# Mutating a nanobody against a bacterial DUF6922 protein

The target is a bacterial DUF6922 domain-containing protein, possibly just one domain of it, and the binder is a 122-residue nanobody. All structures and binding effects described here are computed, and none has been measured.

Target sequence: MKSKIPENIAPCFWSYNIEDIDLKKDKEMVITRILNYGSPERIKWLYSVYAEDDVKDVVLNPGRGKWFKKVLNFWETMLKIEIPKSKKEKAIFRLDPF

Starting nanobody: QVQLVETGGGLVQAGGSLRLSCAASGNTSNILEMGWYRQAPGKQRELVAAITTDVLTRYADSVQGRFTISRDNAKNAVYLQMNSLTPEDTAVYFCNALKVKGGRLPDSEYYWGQGTQVTVSS

Residues are numbered sequentially along each chain, without an antibody numbering scheme.

The starting design lays its three binding loops, the CDRs, across two helical stretches of the target. In CDR1, Asn30 and Leu32 meet target Pro40, while Leu32 and Glu33 reach target Phe74. CDR2 covers target Trp75, Met78 and Leu79, and its Asp54 forms a salt bridge with target Lys44. Framework residue Asp61 forms another with target Lys80. CDR3 lies against target Tyr37, Phe68, Val71, Phe74, Trp75 and Phe98, and its backbone hydrogen-bonds to target Arg42 and Lys70.

Each trial mutates the best nanobody so far, called the reference, and is compared with it. The starting design is the first reference.

## Trial 1: Asn30→Glu/Ile31→Phe

With Asn30→Glu/Ile31→Phe, predicted binding is reduced. In the reference, Asn30 rests against target Pro40 and its CDR1 neighbor Ile31 only grazes it. The variant cannot be placed reliably on the target, so its contacts are unknown. Added charge or added bulk could be responsible, and the pair is dropped.

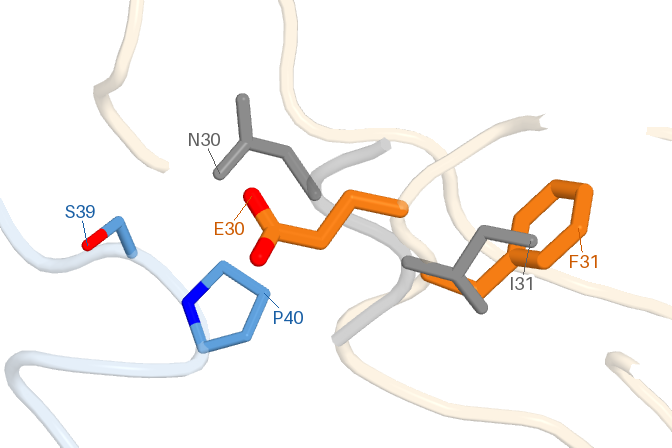
Asn30→Glu/Ile31→Phe near target Ser39 and Pro40, with old side chains in gray, new ones in orange and target residues in blue. The close-ups each come from a single predicted structure, whose polar contacts are dashed; some don't hold up in repeat predictions, and the text doesn't count them.

## Trial 2: Leu98→Val/Gly103→Asn

Leu98→Val/Gly103→Asn ranks far lower. In the reference's CDR3, Leu98 contacts target Phe74 and the Gly103 backbone hydrogen-bonds to target Arg42. Valine has a shorter reach than leucine, and asparagine restricts the backbone more than glycine. Either might matter, but no dependable complex emerges and the two effects cannot be separated.

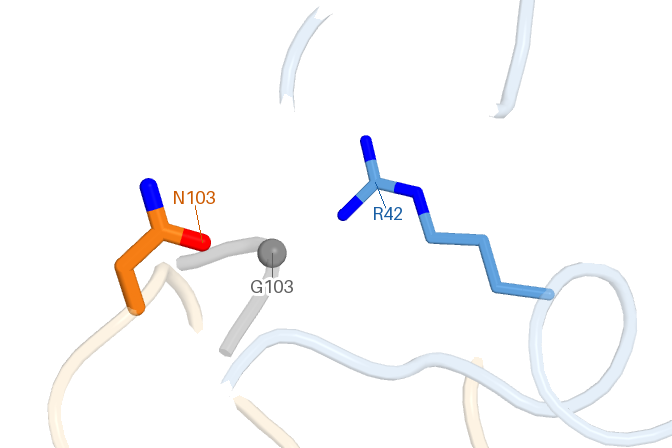
Gly103→Asn beside target Arg42, with the variant laid onto the earlier design's pose.

## Trial 3: Asn30→Gly

Predicted binding is much weaker with Asn30→Gly. Glycine removes the side chain that met target Pro40, and the binder's position becomes uncertain. Asparagine may supply a close fit against that helical residue, help shape CDR1, or both.

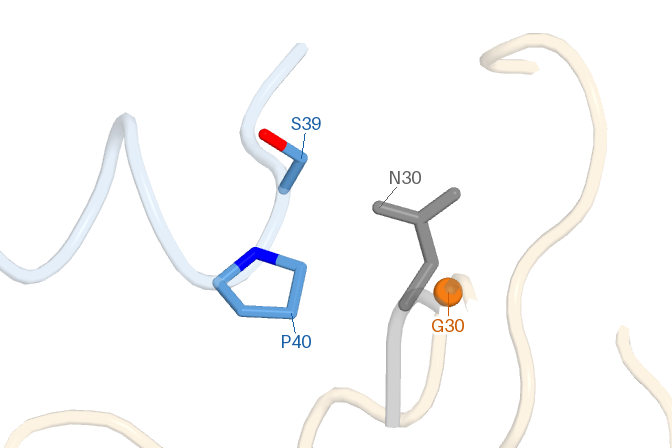
Asn30→Gly near target Ser39 and Pro40, with the variant superimposed on the earlier design's pose.

## Trial 4: Pro106→Val

Pro106→Val is predicted to be damaging. The CDR3 proline nestles among target Phe68, Val71 and Phe98, and its backbone accepts a hydrogen bond from target Lys70. Valine is also nonpolar, yet the variant finds no well-defined placement. This suggests that the ring's shape or its restraint on the backbone matters.

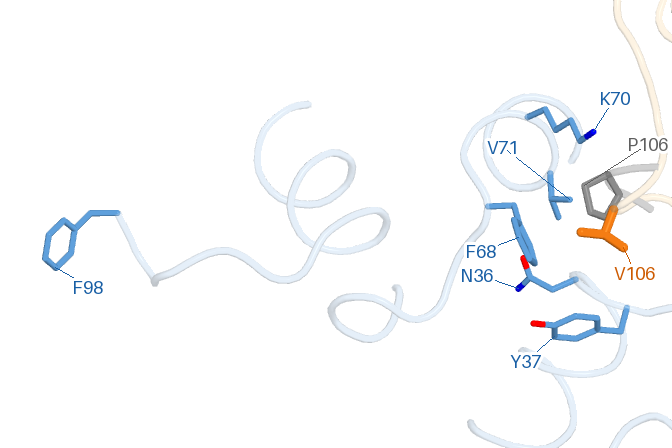
Pro106→Val among target Phe68, Lys70, Val71 and Phe98.

## Trial 5: Ile31→Phe

On its own, Ile31→Phe ranks lower. Ile31 makes only marginal contact with target Pro40, which does little to explain why the modelled complex becomes unreliable. The aromatic ring may disturb CDR1. Since this mutation is enough to reduce predicted binding, trial 1 cannot be read as evidence against Glu30 itself.

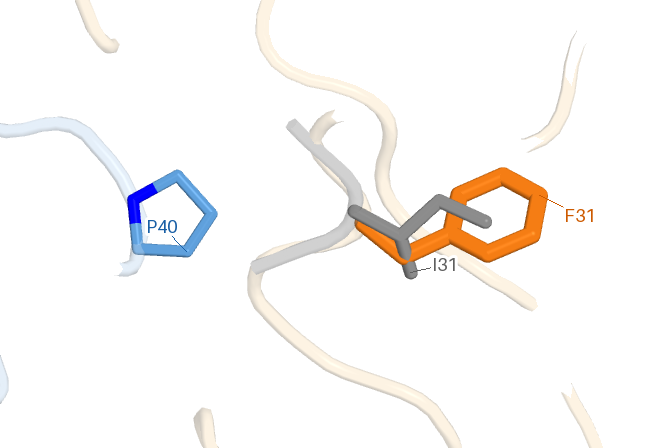
Ile31→Phe beside target Pro40.

## Trial 6: Ala50→Ser

Ala50→Ser sharply reduces predicted binding. The alanine methyl group in CDR2 touches target Met78, while the serine variant has no trustworthy docked structure. A plausible reason is that a hydroxyl against methionine gives up water without gaining a good hydrogen-bond partner.

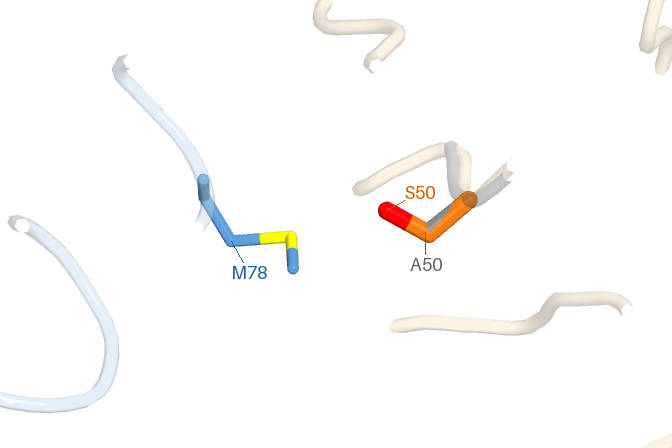
Ala50→Ser next to target Met78, with the variant laid onto the earlier design's pose.

## Trial 7: Pro106→Asp

Pro106→Asp ranks far below the reference. The binding geometry is again unresolved. Like valine, aspartate lacks the proline ring, and it also brings a charge to the nonpolar patch of target Phe68, Val71 and Phe98. The cost of burying that charge could explain the larger drop.

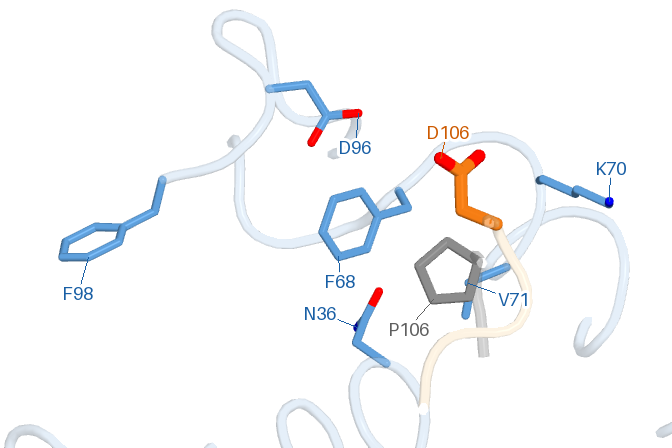
Pro106→Asp with target Phe68, Lys70, Val71, Asp96 and Phe98.

## Trial 8: Arg58→Leu

Arg58→Leu leaves predicted binding essentially unchanged. In CDR2, the arginine hydrogen-bonds to the backbone of target Thr77 and lies along target Thr77, Met78 and Lys80. Leucine loses the hydrogen bond but keeps the other contacts, so covering this surface may be enough. With no gain, the reference keeps Arg58.

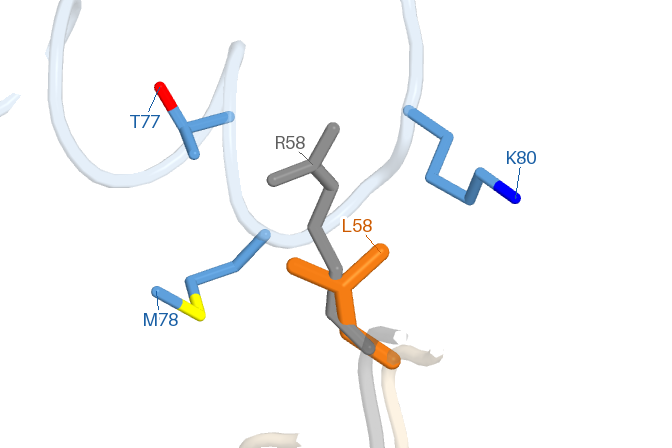
Arg58→Leu against target Thr77, Met78 and Lys80.

## Trial 9: Asp54→Gln/Arg58→Asn

The pair Asp54→Gln/Arg58→Asn is predicted to be very damaging. Neutral glutamine cannot reproduce the salt bridge from Asp54 to target Lys44. Asparagine is short and polar, and may cover target Met78 less well than arginine or leucine. The variant's placement is uncertain, and neither mutation can be singled out.

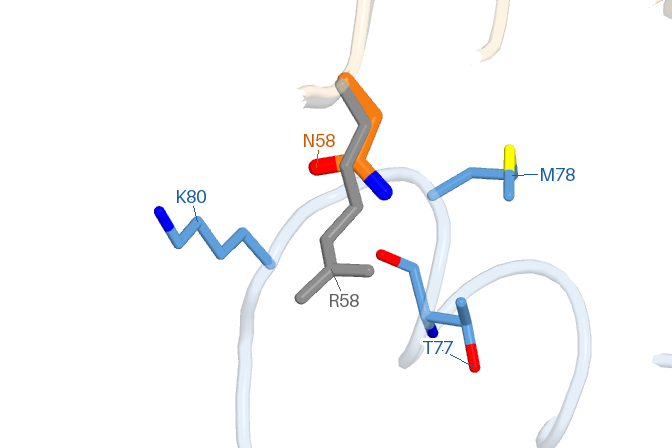
Arg58→Asn near target Thr77, Met78 and Lys80, with the variant overlaid on the earlier design's pose.

## Trial 10: Asn30→Tyr/Pro106→Asn

Predicted binding is far weaker for Asn30→Tyr/Pro106→Asn. A large ring replaces the asparagine at target Pro40, and a polar amide replaces the proline at target Phe68, Val71 and Phe98. No convincing complex results. Both positions have already proved sensitive, so either mutation could account for this.

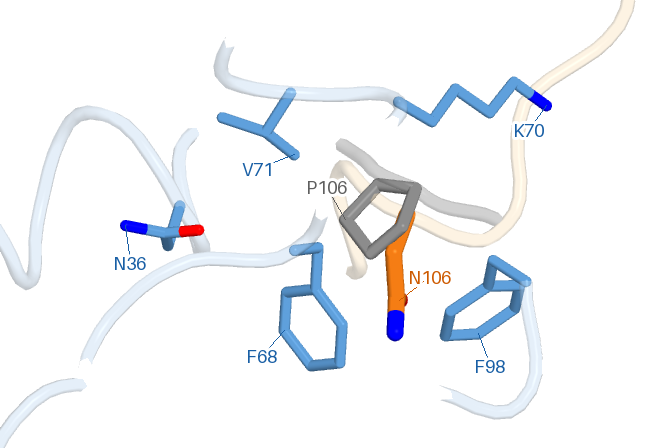
Pro106→Asn among target Phe68, Lys70, Val71 and Phe98, with the variant laid onto the earlier design's pose.

## Trial 11: Asn30→Trp

Asn30→Trp ranks much lower. Tryptophan offers more surface to target Pro40 than asparagine does, but the binder no longer settles into a clear position. With both glycine and tryptophan faring badly, this site appears to depend on asparagine's particular size or polarity.

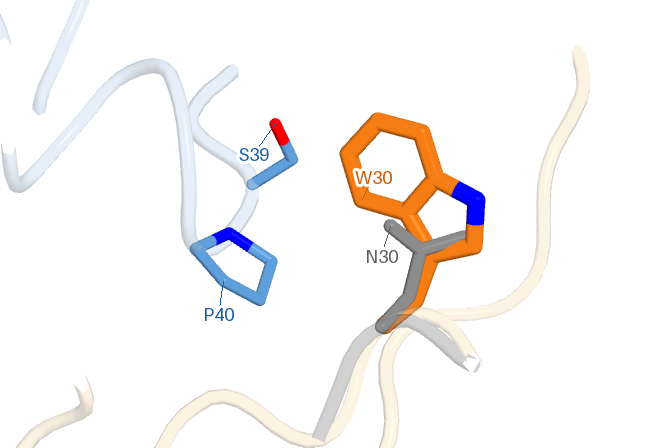
Asn30→Trp near target Ser39 and Pro40, with the variant superimposed on the earlier design's pose.

## Trial 12: Tyr59→Ile

With Tyr59→Ile, predicted binding is improved. Old and new residues alike only brush target Lys80, so the contacts do not explain the gain. An indirect effect on CDR2 is possible. This variant becomes the reference.

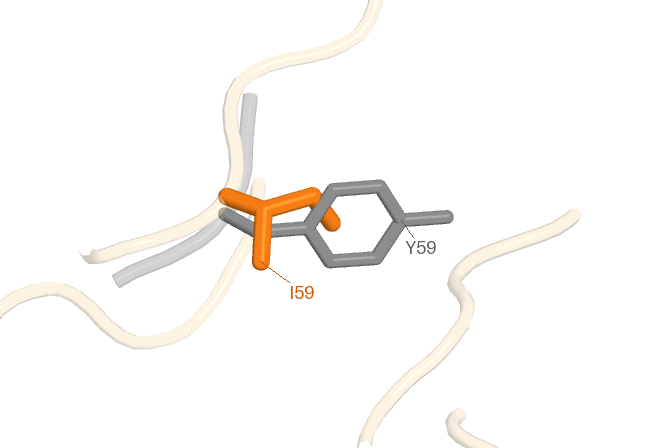
Tyr59→Ile, with no target residue close enough to be drawn.

## Trial 13: Thr52→Ile

Thr52→Ile is predicted to be advantageous. Threonine in CDR2 contacts target Trp75, whereas isoleucine also reaches target Phe74 and Met78, although binder Leu56 loses its contact with that tryptophan. Isoleucine keeps threonine's branched shape but swaps the hydroxyl for a larger hydrocarbon group, which likely suits this nonpolar helix face. Ile52 joins Ile59 in the reference.

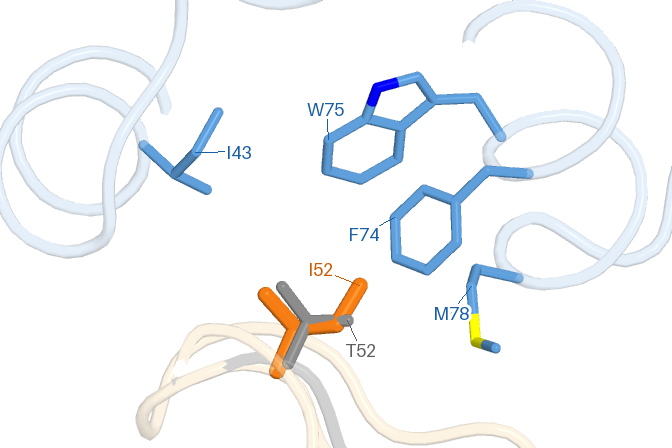
Thr52→Ile with target Ile43, Phe74, Trp75 and Met78.

## Trial 14: Asp107→Trp

Asp107→Trp is predicted to be tolerated, ranking about level with the reference. The CDR3 aspartate sits at the fringe of target Lys70 and Phe98. Tryptophan makes fuller contact with target Phe98, and binder Ser108 gains a hydrogen bond to target Lys70. These additions bring no net benefit, so the mutation is not kept here.

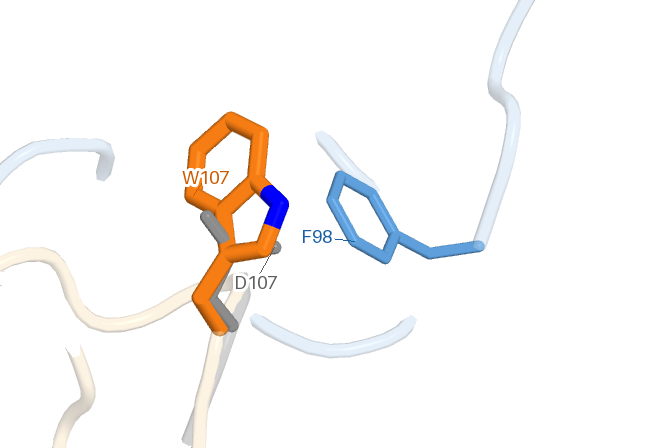
Asp107→Trp beside target Phe98.

## Trial 15: Glu33→Thr/Arg58→Tyr

Predicted binding is about unchanged by Glu33→Thr/Arg58→Tyr. The shorter threonine largely withdraws from target Phe74 and Met78. Tyrosine loses arginine's hydrogen bond to target Thr77 but lies against that residue, as well as target Met78 and Lys80. Elsewhere, the binder's Ile59 backbone hydrogen-bonds to target Lys80, and binder Val100 meets target Pro40. Gains and losses may cancel, and the reference stays as it is.

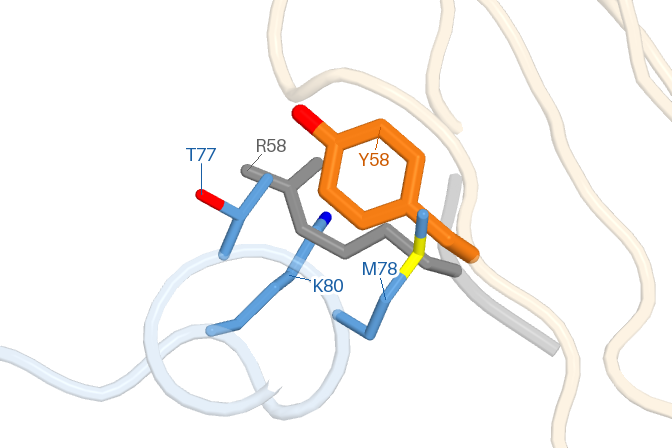
Arg58→Tyr against target Thr77, Met78 and Lys80.

## Trial 16: Arg104→Gly/Asp107→Trp

Arg104→Gly/Asp107→Trp ranks higher. In the reference, Arg104 lies against target Tyr37 and Phe98. Glycine only skims target Tyr37, Gly38 and Arg42, while Trp107 now contacts both aromatic residues. Binder Val100 also gains contact with target Ser39, and the salt bridge from binder Asp54 to target Lys44 is lost.

Trp107 alone made no difference, so Gly104 appears to be needed for the gain. Removing the arginine may free room for tryptophan to reach target Tyr37, though Gly104 is never tested alone. Both mutations enter the reference.

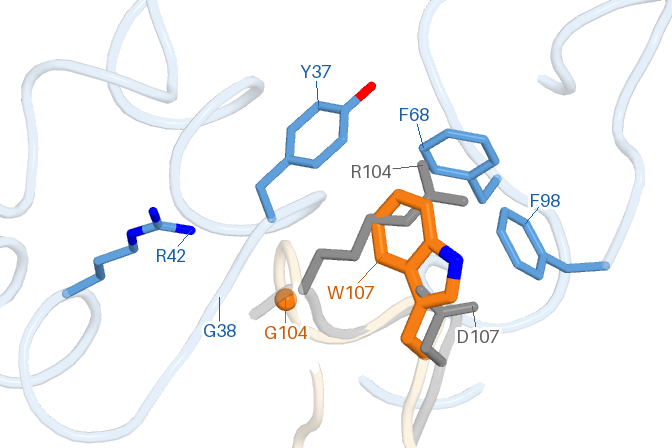
Arg104→Gly/Asp107→Trp with target Tyr37, Gly38, Arg42, Phe68 and Phe98.

## Trial 17: Pro106→Val

In this reference, Pro106→Val makes predicted binding weaker. This time the complex is clear enough to inspect. Valine keeps the backbone hydrogen bond to target Lys70 and the contacts with target Phe68 and Phe98, but loses target Val71. That supports the inference that proline fits this patch best of the residues tried, and Pro106 stays.

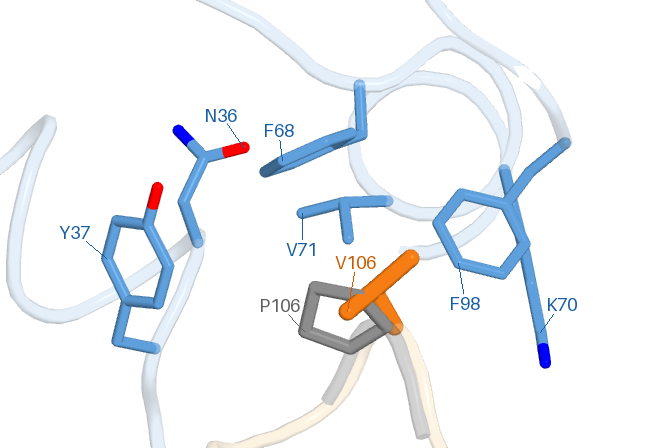
Pro106→Val amid target Tyr37, Phe68, Lys70, Val71 and Phe98.

## The final design

The best design comes from trial 16 and carries Thr52→Ile/Tyr59→Ile/Arg104→Gly/Asp107→Trp. Its predicted binding is far stronger than that of the starting design, and its interface is modelled with confidence.

Final nanobody: QVQLVETGGGLVQAGGSLRLSCAASGNTSNILEMGWYRQAPGKQRELVAAIITDVLTRIADSVQGRFTISRDNAKNAVYLQMNSLTPEDTAVYFCNALKVKGGGLPWSEYYWGQGTQVTVSS

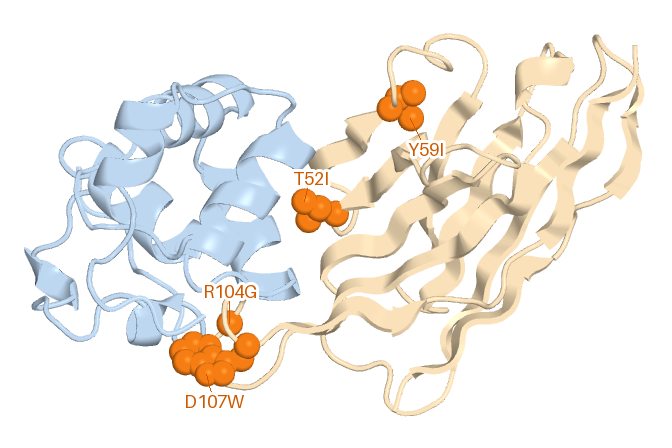
The whole final complex, with the target in pale blue, the binder in pale orange and side chains that differ from the start as orange spheres.

## What this target wants from a binder

The predictions favor nonpolar coverage of the target helix bearing Val71, Phe74, Trp75, Met78 and Leu79. Binder Leu32, Ala50, Ile52, Leu56, Leu98 and Leu105 provide it, with the clearest evidence for a small nonpolar residue at 50 and a branched hydrocarbon at 52.

In CDR3, they favor proline at 106 against target Phe68, Val71 and Phe98, and tryptophan at 107 against target Tyr37 and Phe98 when accompanied by glycine at 104. Backbone hydrogen bonds from this loop to target Gly38, Arg42 and Lys70 complete the fit. Near target Pro40, the preferred residues remain Asn30 and Ile31, and Ile59 is favored for reasons the contacts leave open.

The edges look more forgiving. Binder position 58 accepts leucine, or tyrosine alongside Thr33. Binder Asp61 keeps its salt bridge to target Lys80, though this goes untested, while the best design does without the one to target Lys44.

The predictions argue against glycine or tryptophan at 30, phenylalanine at 31, serine at 50 and replacing Pro106, especially with aspartate. Leu98→Val/Gly103→Asn and Asp54→Gln/Arg58→Asn are also best avoided, although their individual mutations remain unresolved.